Client: A tryptophan on one of the target's helices lies against the antibody's heavy chain. What surrounds it?

Consultant: A largely helical surface mixing hydrophobic and charged side chains. The structures and binding effects we discuss come from calculation, not experiment.

Client: The target is a restriction endonuclease domain-containing protein from Kosmotoga, possibly just one domain: MNLEPNNEKPKIEESLVKGIASALQKAPIRSAERIYLSDLWVITSLPEDLIIEVLSKNIFELPEGVKCVIDDRHRKKRVIYPKDQKNNVENGKHDQSDN

The starting antibody Fv is: VH: QVQLPESGPRLVKPSETLSLTCSVSGESISSGRYLWTWIRQHPGKGLEWIGNINFAGNTNYSPSLKTRLTISIDTSKNQFYLRLNSATAADTAVYYCARITLGGYSRRPDSYGKAVWGQGTTVTVSS VL: DIVMTQSPLSLPVTPGEPASISCRSSQSFSYVYANTYLDWYLQKPGQSPQLLIYLGSNRASGVPDRFSGSGSGTYFTLKISRVEAEDVGVYYCMQLLLPPYTFGQGTKVEIK

Predicted structure:
Amino acid sequence: MNLEPNNEKPKIEESLVKGIASALQKAPIRSAERIYLSDLWVITSLPEDLIIEVLSKNIFELPEGVKCVIDDRHRKKRVIYPKDQKNNVENGKHDQSDN
Amino acid sequence: QVQLPESGPRLVKPSETLSLTCSVSGESISSGRYLWTWIRQHPGKGLEWIGNINFAGNTNYSPSLKTRLTISIDTSKNQFYLRLNSATAADTAVYYCARITLGGYSRRPDSYGKAVWGQGTTVTVSS
Amino acid sequence: DIVMTQSPLSLPVTPGEPASISCRSSQSFSYVYANTYLDWYLQKPGQSPQLLIYLGSNRASGVPDRFSGSGSGTYFTLKISRVEAEDVGVYYCMQLLLPPYTFGQGTKVEIK
Repeated sequence: MNLEPNNEKPKIEESLVKGIASALQKAPIRSAERIYLSDLWVITSLPEDLIIEVLSKNIFELPEGVKCVIDDRHRKKRVIYPKDQKNNVENGKHDQSDN
Repeated sequence: QVQLPESGPRLVKPSETLSLTCSVSGESISSGRYLWTWIRQHPGKGLEWIGNINFAGNTNYSPSLKTRLTISIDTSKNQFYLRLNSATAADTAVYYCARITLGGYSRRPDSYGKAVWGQGTTVTVSS
Repeated sequence: DIVMTQSPLSLPVTPGEPASISCRSSQSFSYVYANTYLDWYLQKPGQSPQLLIYLGSNRASGVPDRFSGSGSGTYFTLKISRVEAEDVGVYYCMQLLLPPYTFGQGTKVEIK
């Protein structure tokens, strides 16, 4: 998205984007080619609501074999990345990842 | 109800490793979305965050301590640990362990706003 | 690193009077984020710190309603509407937005 050196970008947001981008490449791939928000929390220890906000306002490269990032905090899972997707619940059963 | 007693040697010689254990009671260390955290307080000074670990073993460390610091967790013993190598007198402090919550909504009862601290243990680094 | 700077560092008070403590961050907490990842703690004499306020403005369980937190951007405030003798101690803000997590240097509240 931003290809120029940008002194107006908040330093905090730049650090958050780098951390989440790294976590996306490390996260386990769940059923239906998904990454779960809770796994991003496990990797980053960043607040889950903050992760959602950063995902909504920035462009990220998903790892090969990954379709989307899911907010798995609720039984009805929602796609939270890519942004601008319709709010569709992913088809497939609710996956139970304990621990 | 949840308690976090710290334990370990209270006197450490310079150049040796400062090692502490936080024993968690009243809940499983893996039962929620917590940051299991070490914080210290030098005599007469404020609080200093040292680092944290989650139940899966992922860590964040204070940059000033990172080269000497290891935080680890043993979920089967319900404990997490602090190791600080090459101790100096500057490491003399009260050391606290704490459970800090950053999680959002979950199916479990929300524990937001429920930070828990141990009572603290004084570690003196001197010859 | 986000540096948290508290003011004042020492705050003598008369019981029954209001008190206000500020905390300033070296970098802006973006106002577009839904939550303010900032806690307030009180360390009473001889005790471990206890959480007063989480997420900028929420009182922790058992905290009297005379305590309130507010602020955004780089500037955050803890207010005590009427100080009581049991409120003495050192107050710390702590940012929880970005590791390394950091505390303010503390504000000592004491009875004058």

Consultant: I number each chain sequentially, using HC for heavy and LC for light. That tryptophan is Trp41, and the HC covers it along with Val42, Pro47 and Glu48. The LC lies over the target's Ile12, Leu16, Leu50 and Glu53.

Client: What does HC L35F do? Leu35, in CDR-H1, only grazes the target's Trp41 and Ser45.

Consultant: Predicted binding is weaker. Phe35 packs against both residues, so the added contact does not explain the loss. The rigid ring may crowd its neighbors.

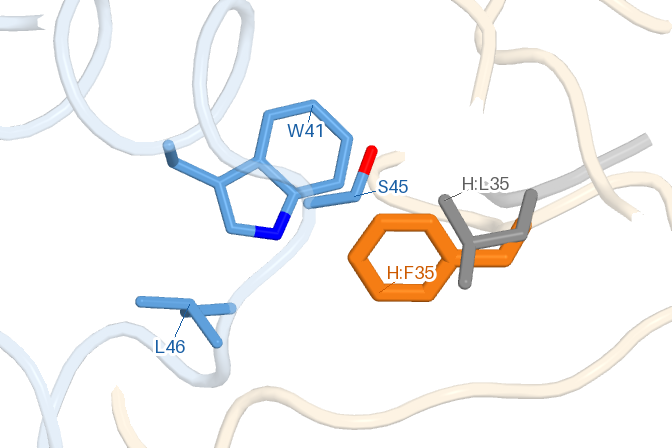
HC L35F near Trp41 and Ser45, with the old side chain gray, the new one orange and target residues blue. These views use one predicted model apiece and draw its polar contacts as dashes; only those that persist from model to model count as bonds in the text.

Client: And HC N54R with HC G104N? Asn54 rests on Trp41 and hydrogen-bonds to Val42's backbone, while Gly104 brushes Glu48 and Arg73.

Consultant: Predicted binding is much weaker, and the mutant has no reliable placement. Arginine may be too long for asparagine's spot, or CDR-H3 may need glycine's flexibility. The effects cannot be separated.

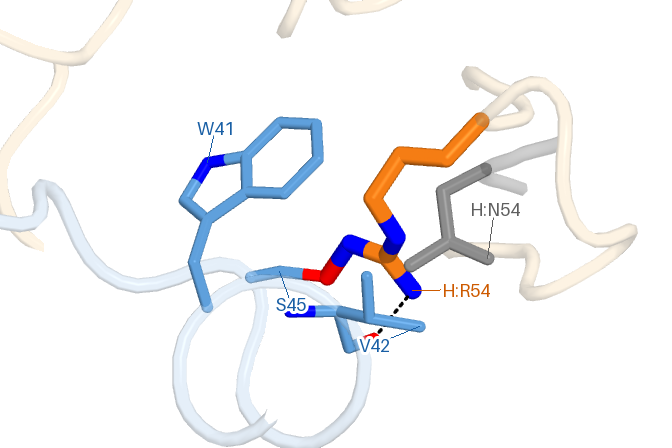
HC N54R beside the target's Trp41, Val42 and Ser45.

Client: Suppose HC L35F comes with LC Y37N. Leu35 skims Trp41 and Ser45, and Tyr37 covers Pro47 and Leu50.

Consultant: The pair gives weaker predicted binding and an uncertain pose. Asparagine probably covers that hydrophobic patch poorly, but L35F is already unfavorable alone.

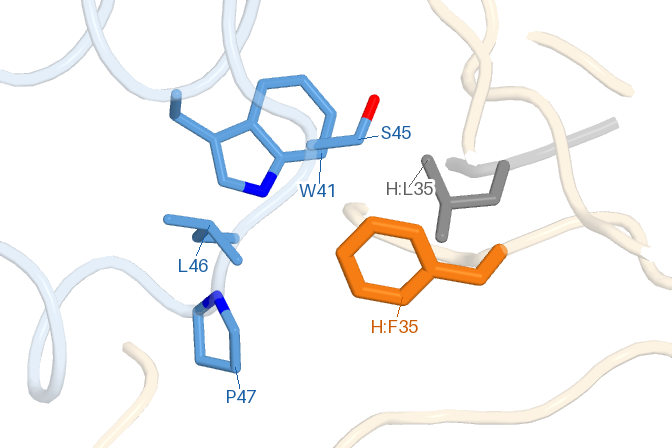
HC L35F with the target's Trp41, Ser45 and Pro47.

Client: What about LC A34E? Ala34, in CDR-L1, hardly reaches the target's Glu53.

Consultant: Predicted binding is stronger, making this the best design so far. Glu34 packs against Glu53 and forms a hydrogen bond with it involving backbone, while LC Tyr31 gains packing and a backbone hydrogen bond with Lys57. Two acids ordinarily repel, so the benefit may come from how the loop settles.

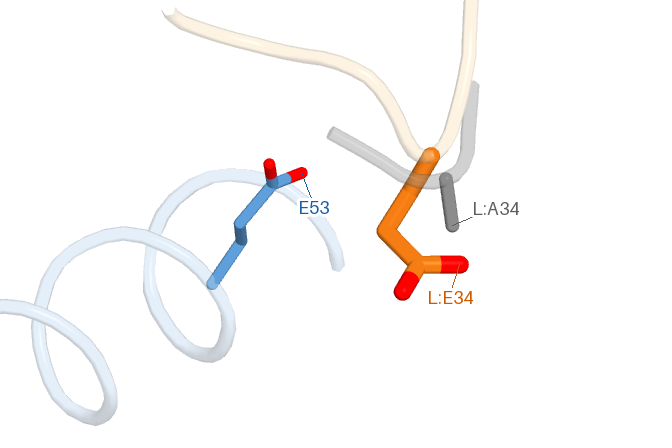
LC A34E next to the target's Glu53.

Client: On that design, how does LC F29L fare? Phe29 makes only glancing contact with Ile12.

Consultant: Much weaker binding is predicted, with no dependable pose. So little target contact cannot explain that. The ring may support CDR-L1 from within.

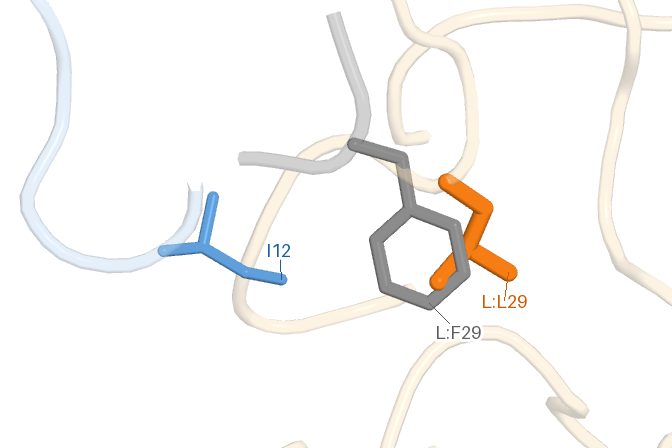
LC F29L near the target's Ile12.

Client: And LC Y33L? Tyr33 lies against Glu53 and Lys57 and has a backbone hydrogen bond with Glu53.

Consultant: This mutant has stronger predicted binding and becomes the best design so far. Leu33 keeps the hydrogen bond but gives up the packing, and HC Tyr105 now meets the target's Arg73. Perhaps the smaller side chain lets the whole Fv sit better.

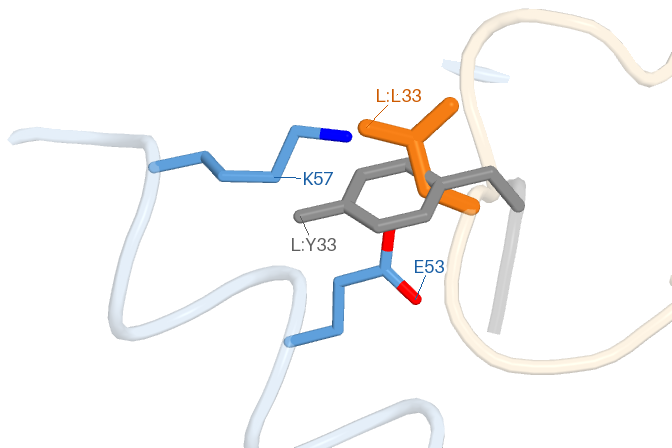
LC Y33L with the target's Glu53 and Lys57.

Client: What if HC L35F is paired with LC E34G? Leu35 now just brushes Ser45, and Glu34 packs and hydrogen-bonds with Glu53.

Consultant: Predicted binding becomes much weaker, and the pose is unreliable. Glycine could loosen CDR-L1, adding to the cost of Phe35, though neither share is isolated here.

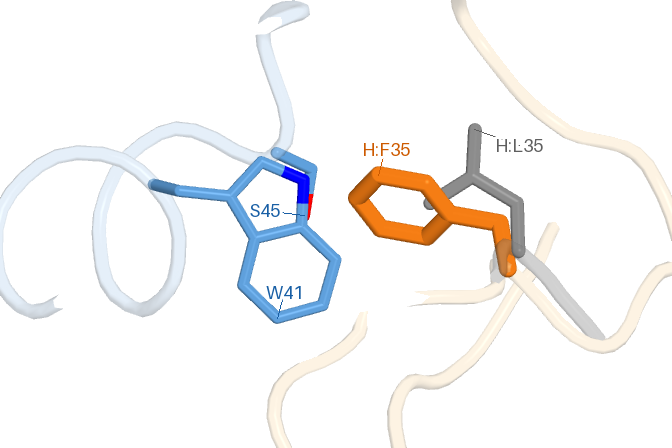
HC L35F near Trp41 and Ser45, with the mutant overlaid on the earlier design's pose.

Client: How about HC L102Q? Leu102, in CDR-H3, sits against Pro47.

Consultant: Binding is predicted to be stronger, and this is now the best design so far. Gln102 keeps the Pro47 contact and adds hydrogen bonds to Trp41 and the Ser45 backbone. Its amide likely satisfies polar groups that leucine can only cover.

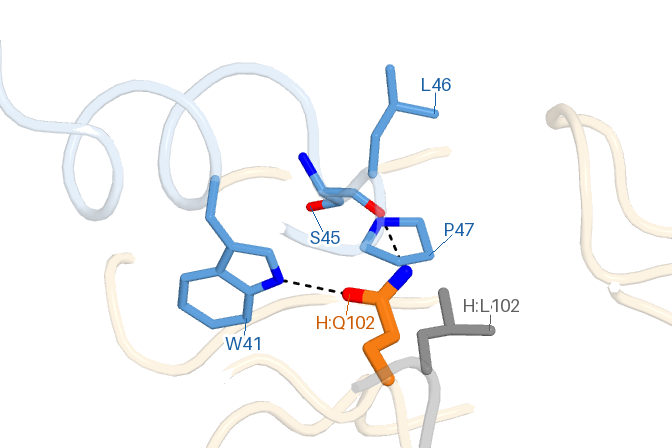
HC L102Q among the target's Trp41, Ser45 and Pro47.

Client: Take LC Y31D with LC N35V. Tyr31 packs against Glu13, Leu16 and Lys57, with a backbone hydrogen bond to Lys57 and another bond to the target's Asn58. Asn35 scarcely meets Asp49.

Consultant: Predicted binding is far weaker. Neither new residue holds a steady contact, and hydrogen bonds from LC Leu33 to Glu53 and HC Tyr112 to Asp49 disappear. Replacing a broad ring with a short acid near Glu13 is the likelier cause, but Val35 may contribute.

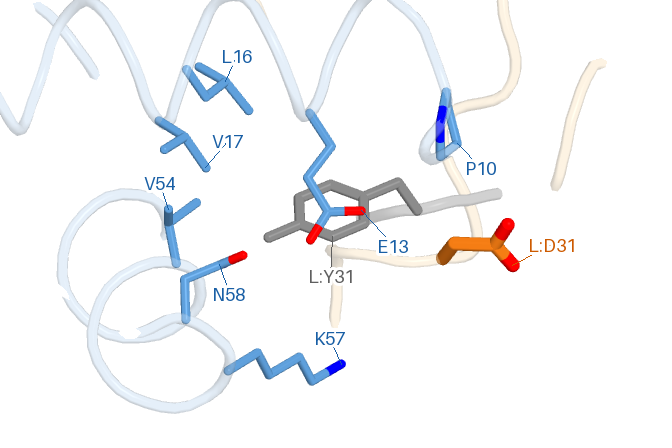
LC Y31D with the target's Glu13, Leu16, Lys57 and Asn58.

Client: What happens with LC V32L? Val32 rests on Leu50.

Consultant: It yields weaker predicted binding. Leu32 leaves Leu50 and only skims Glu53 and Lys57. Contacts rearrange across both chains, with HC Phe55 trading Trp41 for Val42, which suggests the compact valine fits better.

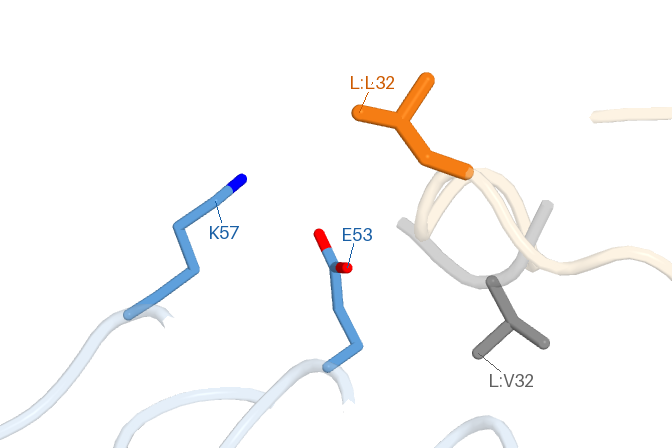
LC V32L near Glu53 and Lys57, with the old binder overlaid on the new pose.

Client: And HC N58V? The binder's Asn58, in CDR-H2, packs against Val42 and hydrogen-bonds to its backbone.

Consultant: Predicted binding is about the same, so the substitution is not kept. Val58 lightly touches Val42, Ile43 and Ser45, and HC Phe55 gains packing on Val42, possibly offsetting the lost bond.

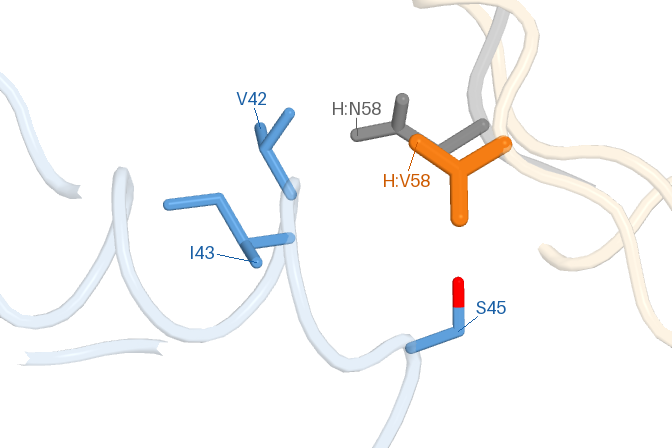
HC N58V beside the target's Val42, Ile43 and Ser45.

Client: What of LC L98Y? Leu98, in CDR-L3, contacts Ser15 and Leu16.

Consultant: There is little change in predicted binding, and Leu98 stays. Tyr98 reaches Ile12, Leu16 and Leu46, but the pose shifts and HC Asn54 loses a hydrogen bond to Ser45. Gains and losses seem to cancel.

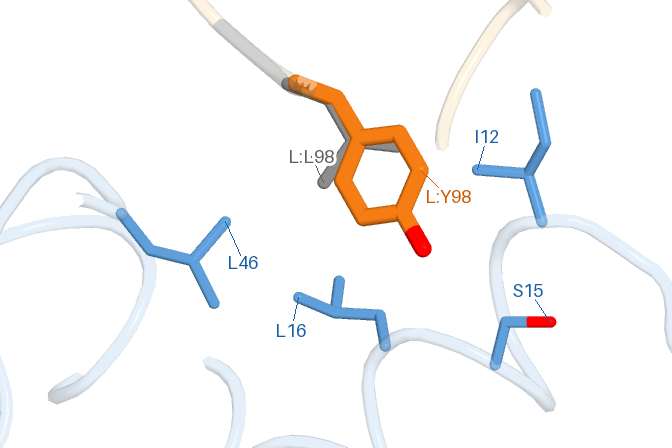
LC L98Y near Ile12, Leu16 and Leu46, with the old binder overlaid on the new pose.

Client: Consider HC S30T with HC S111P. Neither serine has a lasting target contact.

Consultant: Together they give stronger predicted binding and the best design so far. Neither new residue holds a contact either. However, HC Gly104 gains a backbone-to-backbone hydrogen bond with Asp49 and HC Tyr105 bonds to Trp41, while the bonds from HC Gln102 to Trp41 and HC Tyr112 to Asp49 go. Proline may stiffen CDR-H3 in a useful shape, though the credit belongs to the pair.

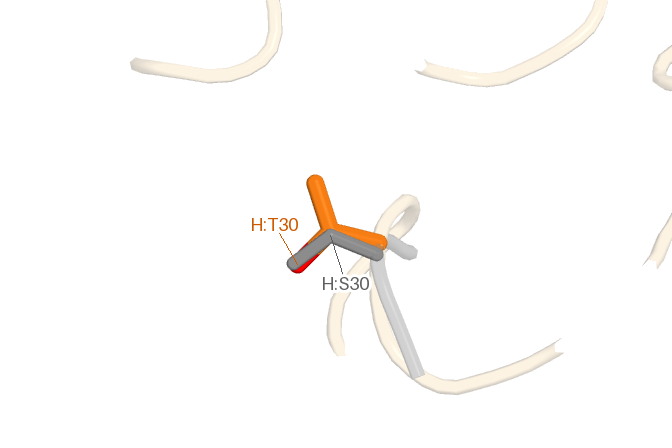
HC S30T, with no target residue close enough to draw.

Client: How does LC Y37R do? Tyr37 still covers Pro47 and Leu50.

Consultant: Predicted binding is much weaker. Arg37 keeps Pro47 and forms a salt bridge with Asp49, but loses Leu50. Hydrogen bonds from HC Gln102 to Ser45 and HC Ser106 to Asp49 also go. The charge pair apparently cannot replace the ring's hydrophobic cover, and may disturb CDR-H3.

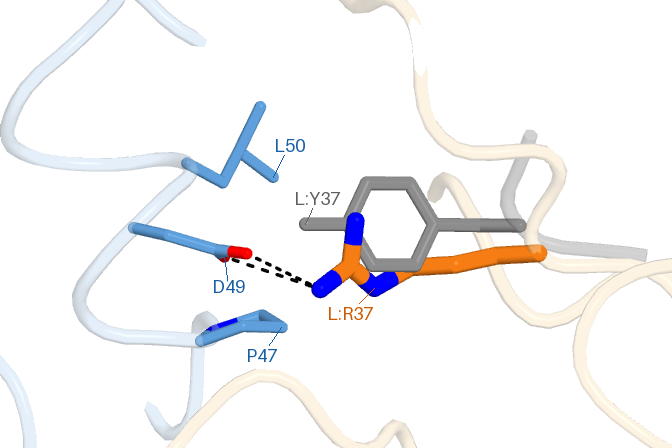
LC Y37R with the target's Pro47, Asp49 and Leu50.

Client: And LC Y31W? Tyr31 spans Glu13, Leu16 and Lys57, hydrogen-bonding with Lys57 and the target's Asn58.

Consultant: Predicted binding is essentially unchanged, so tyrosine remains. Trp31 adds packing on Pro10 and Val54 but loses the Asn58 bond, probably an even trade.

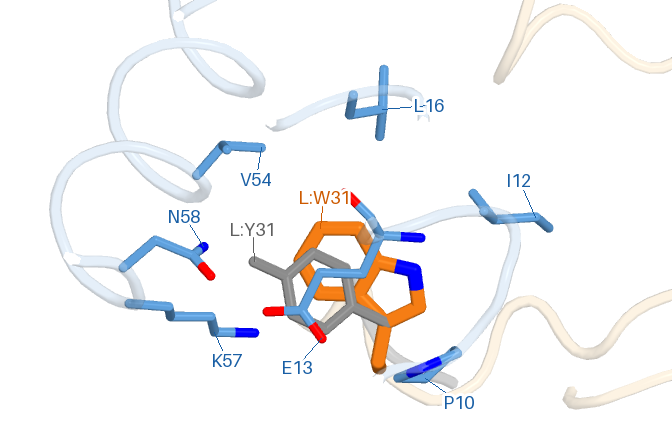
LC Y31W among the target's Pro10, Glu13, Leu16, Val54, Lys57 and Asn58.

Client: What about HC R33M with HC Y105F? Arg33 lies on Trp41 and forms a salt bridge with Glu48. Tyr105 hydrogen-bonds to Trp41 and packs against it, Pro47 and Glu48.

Consultant: Weaker binding is predicted, and the substitutions are dropped. The pose shifts, leaving Met33 with only Trp41 and Phe105 with only Glu48. Losing the charge, the hydroxyl or both could be responsible.

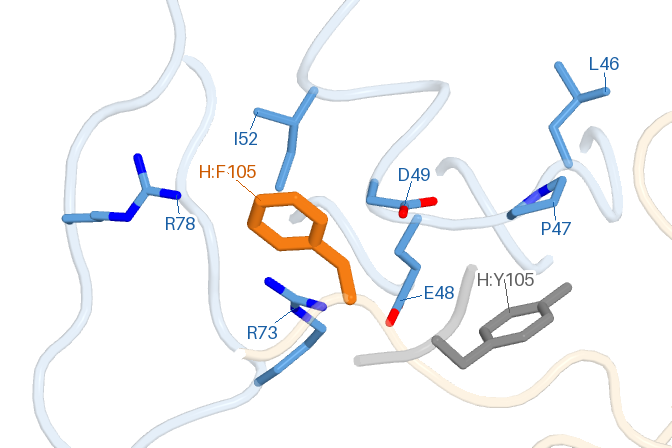
HC Y105F near the target's Pro47, Glu48 and Asp49.

Client: Which design is best overall?

Consultant: The one carrying LC A34E and Y33L with HC L102Q, S30T and S111P. Its predicted binding is much stronger than the start's, and its interface is modelled with confidence: VH: QVQLPESGPRLVKPSETLSLTCSVSGESITSGRYLWTWIRQHPGKGLEWIGNINFAGNTNYSPSLKTRLTISIDTSKNQFYLRLNSATAADTAVYYCARITQGGYSRRPDPYGKAVWGQGTTVTVSS VL: DIVMTQSPLSLPVTPGEPASISCRSSQSFSYVLENTYLDWYLQKPGQSPQLLIYLGSNRASGVPDRFSGSGSGTYFTLKISRVEAEDVGVYYCMQLLLPPYTFGQGTKVEIK

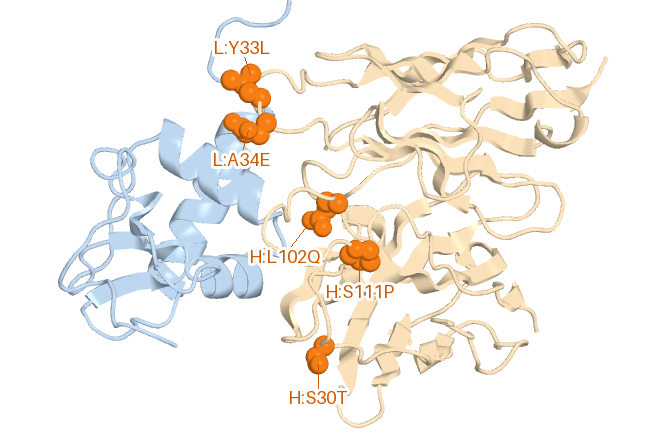
The final complex, with the target pale blue, the binder pale orange and changed side chains as orange spheres.

Client: So what does this target want?

Consultant: Around its Trp41, Ser45 and Glu48, the predictions favor packing combined with polar groups: HC Arg33, Asn54, Gln102 and Tyr105. Its Asp49 takes hydrogen bonds from HC Gly104 and Ser106.

On the LC, they favor an aromatic at 31, compact valine at 32 and tyrosine at 37 over the target's Pro47 and Leu50. Leu33 and Glu34 suit the stretch beside Glu53, while Leu97 and Leu98 cover Ile12 and Leu16. They also favor residues that may shape the loops: LC Phe29 and the HC Thr30 and Pro111 pair.

They disfavor phenylalanine at HC 35, leucine at LC 29 or 32, and trading the ring at LC 37 for a salt bridge.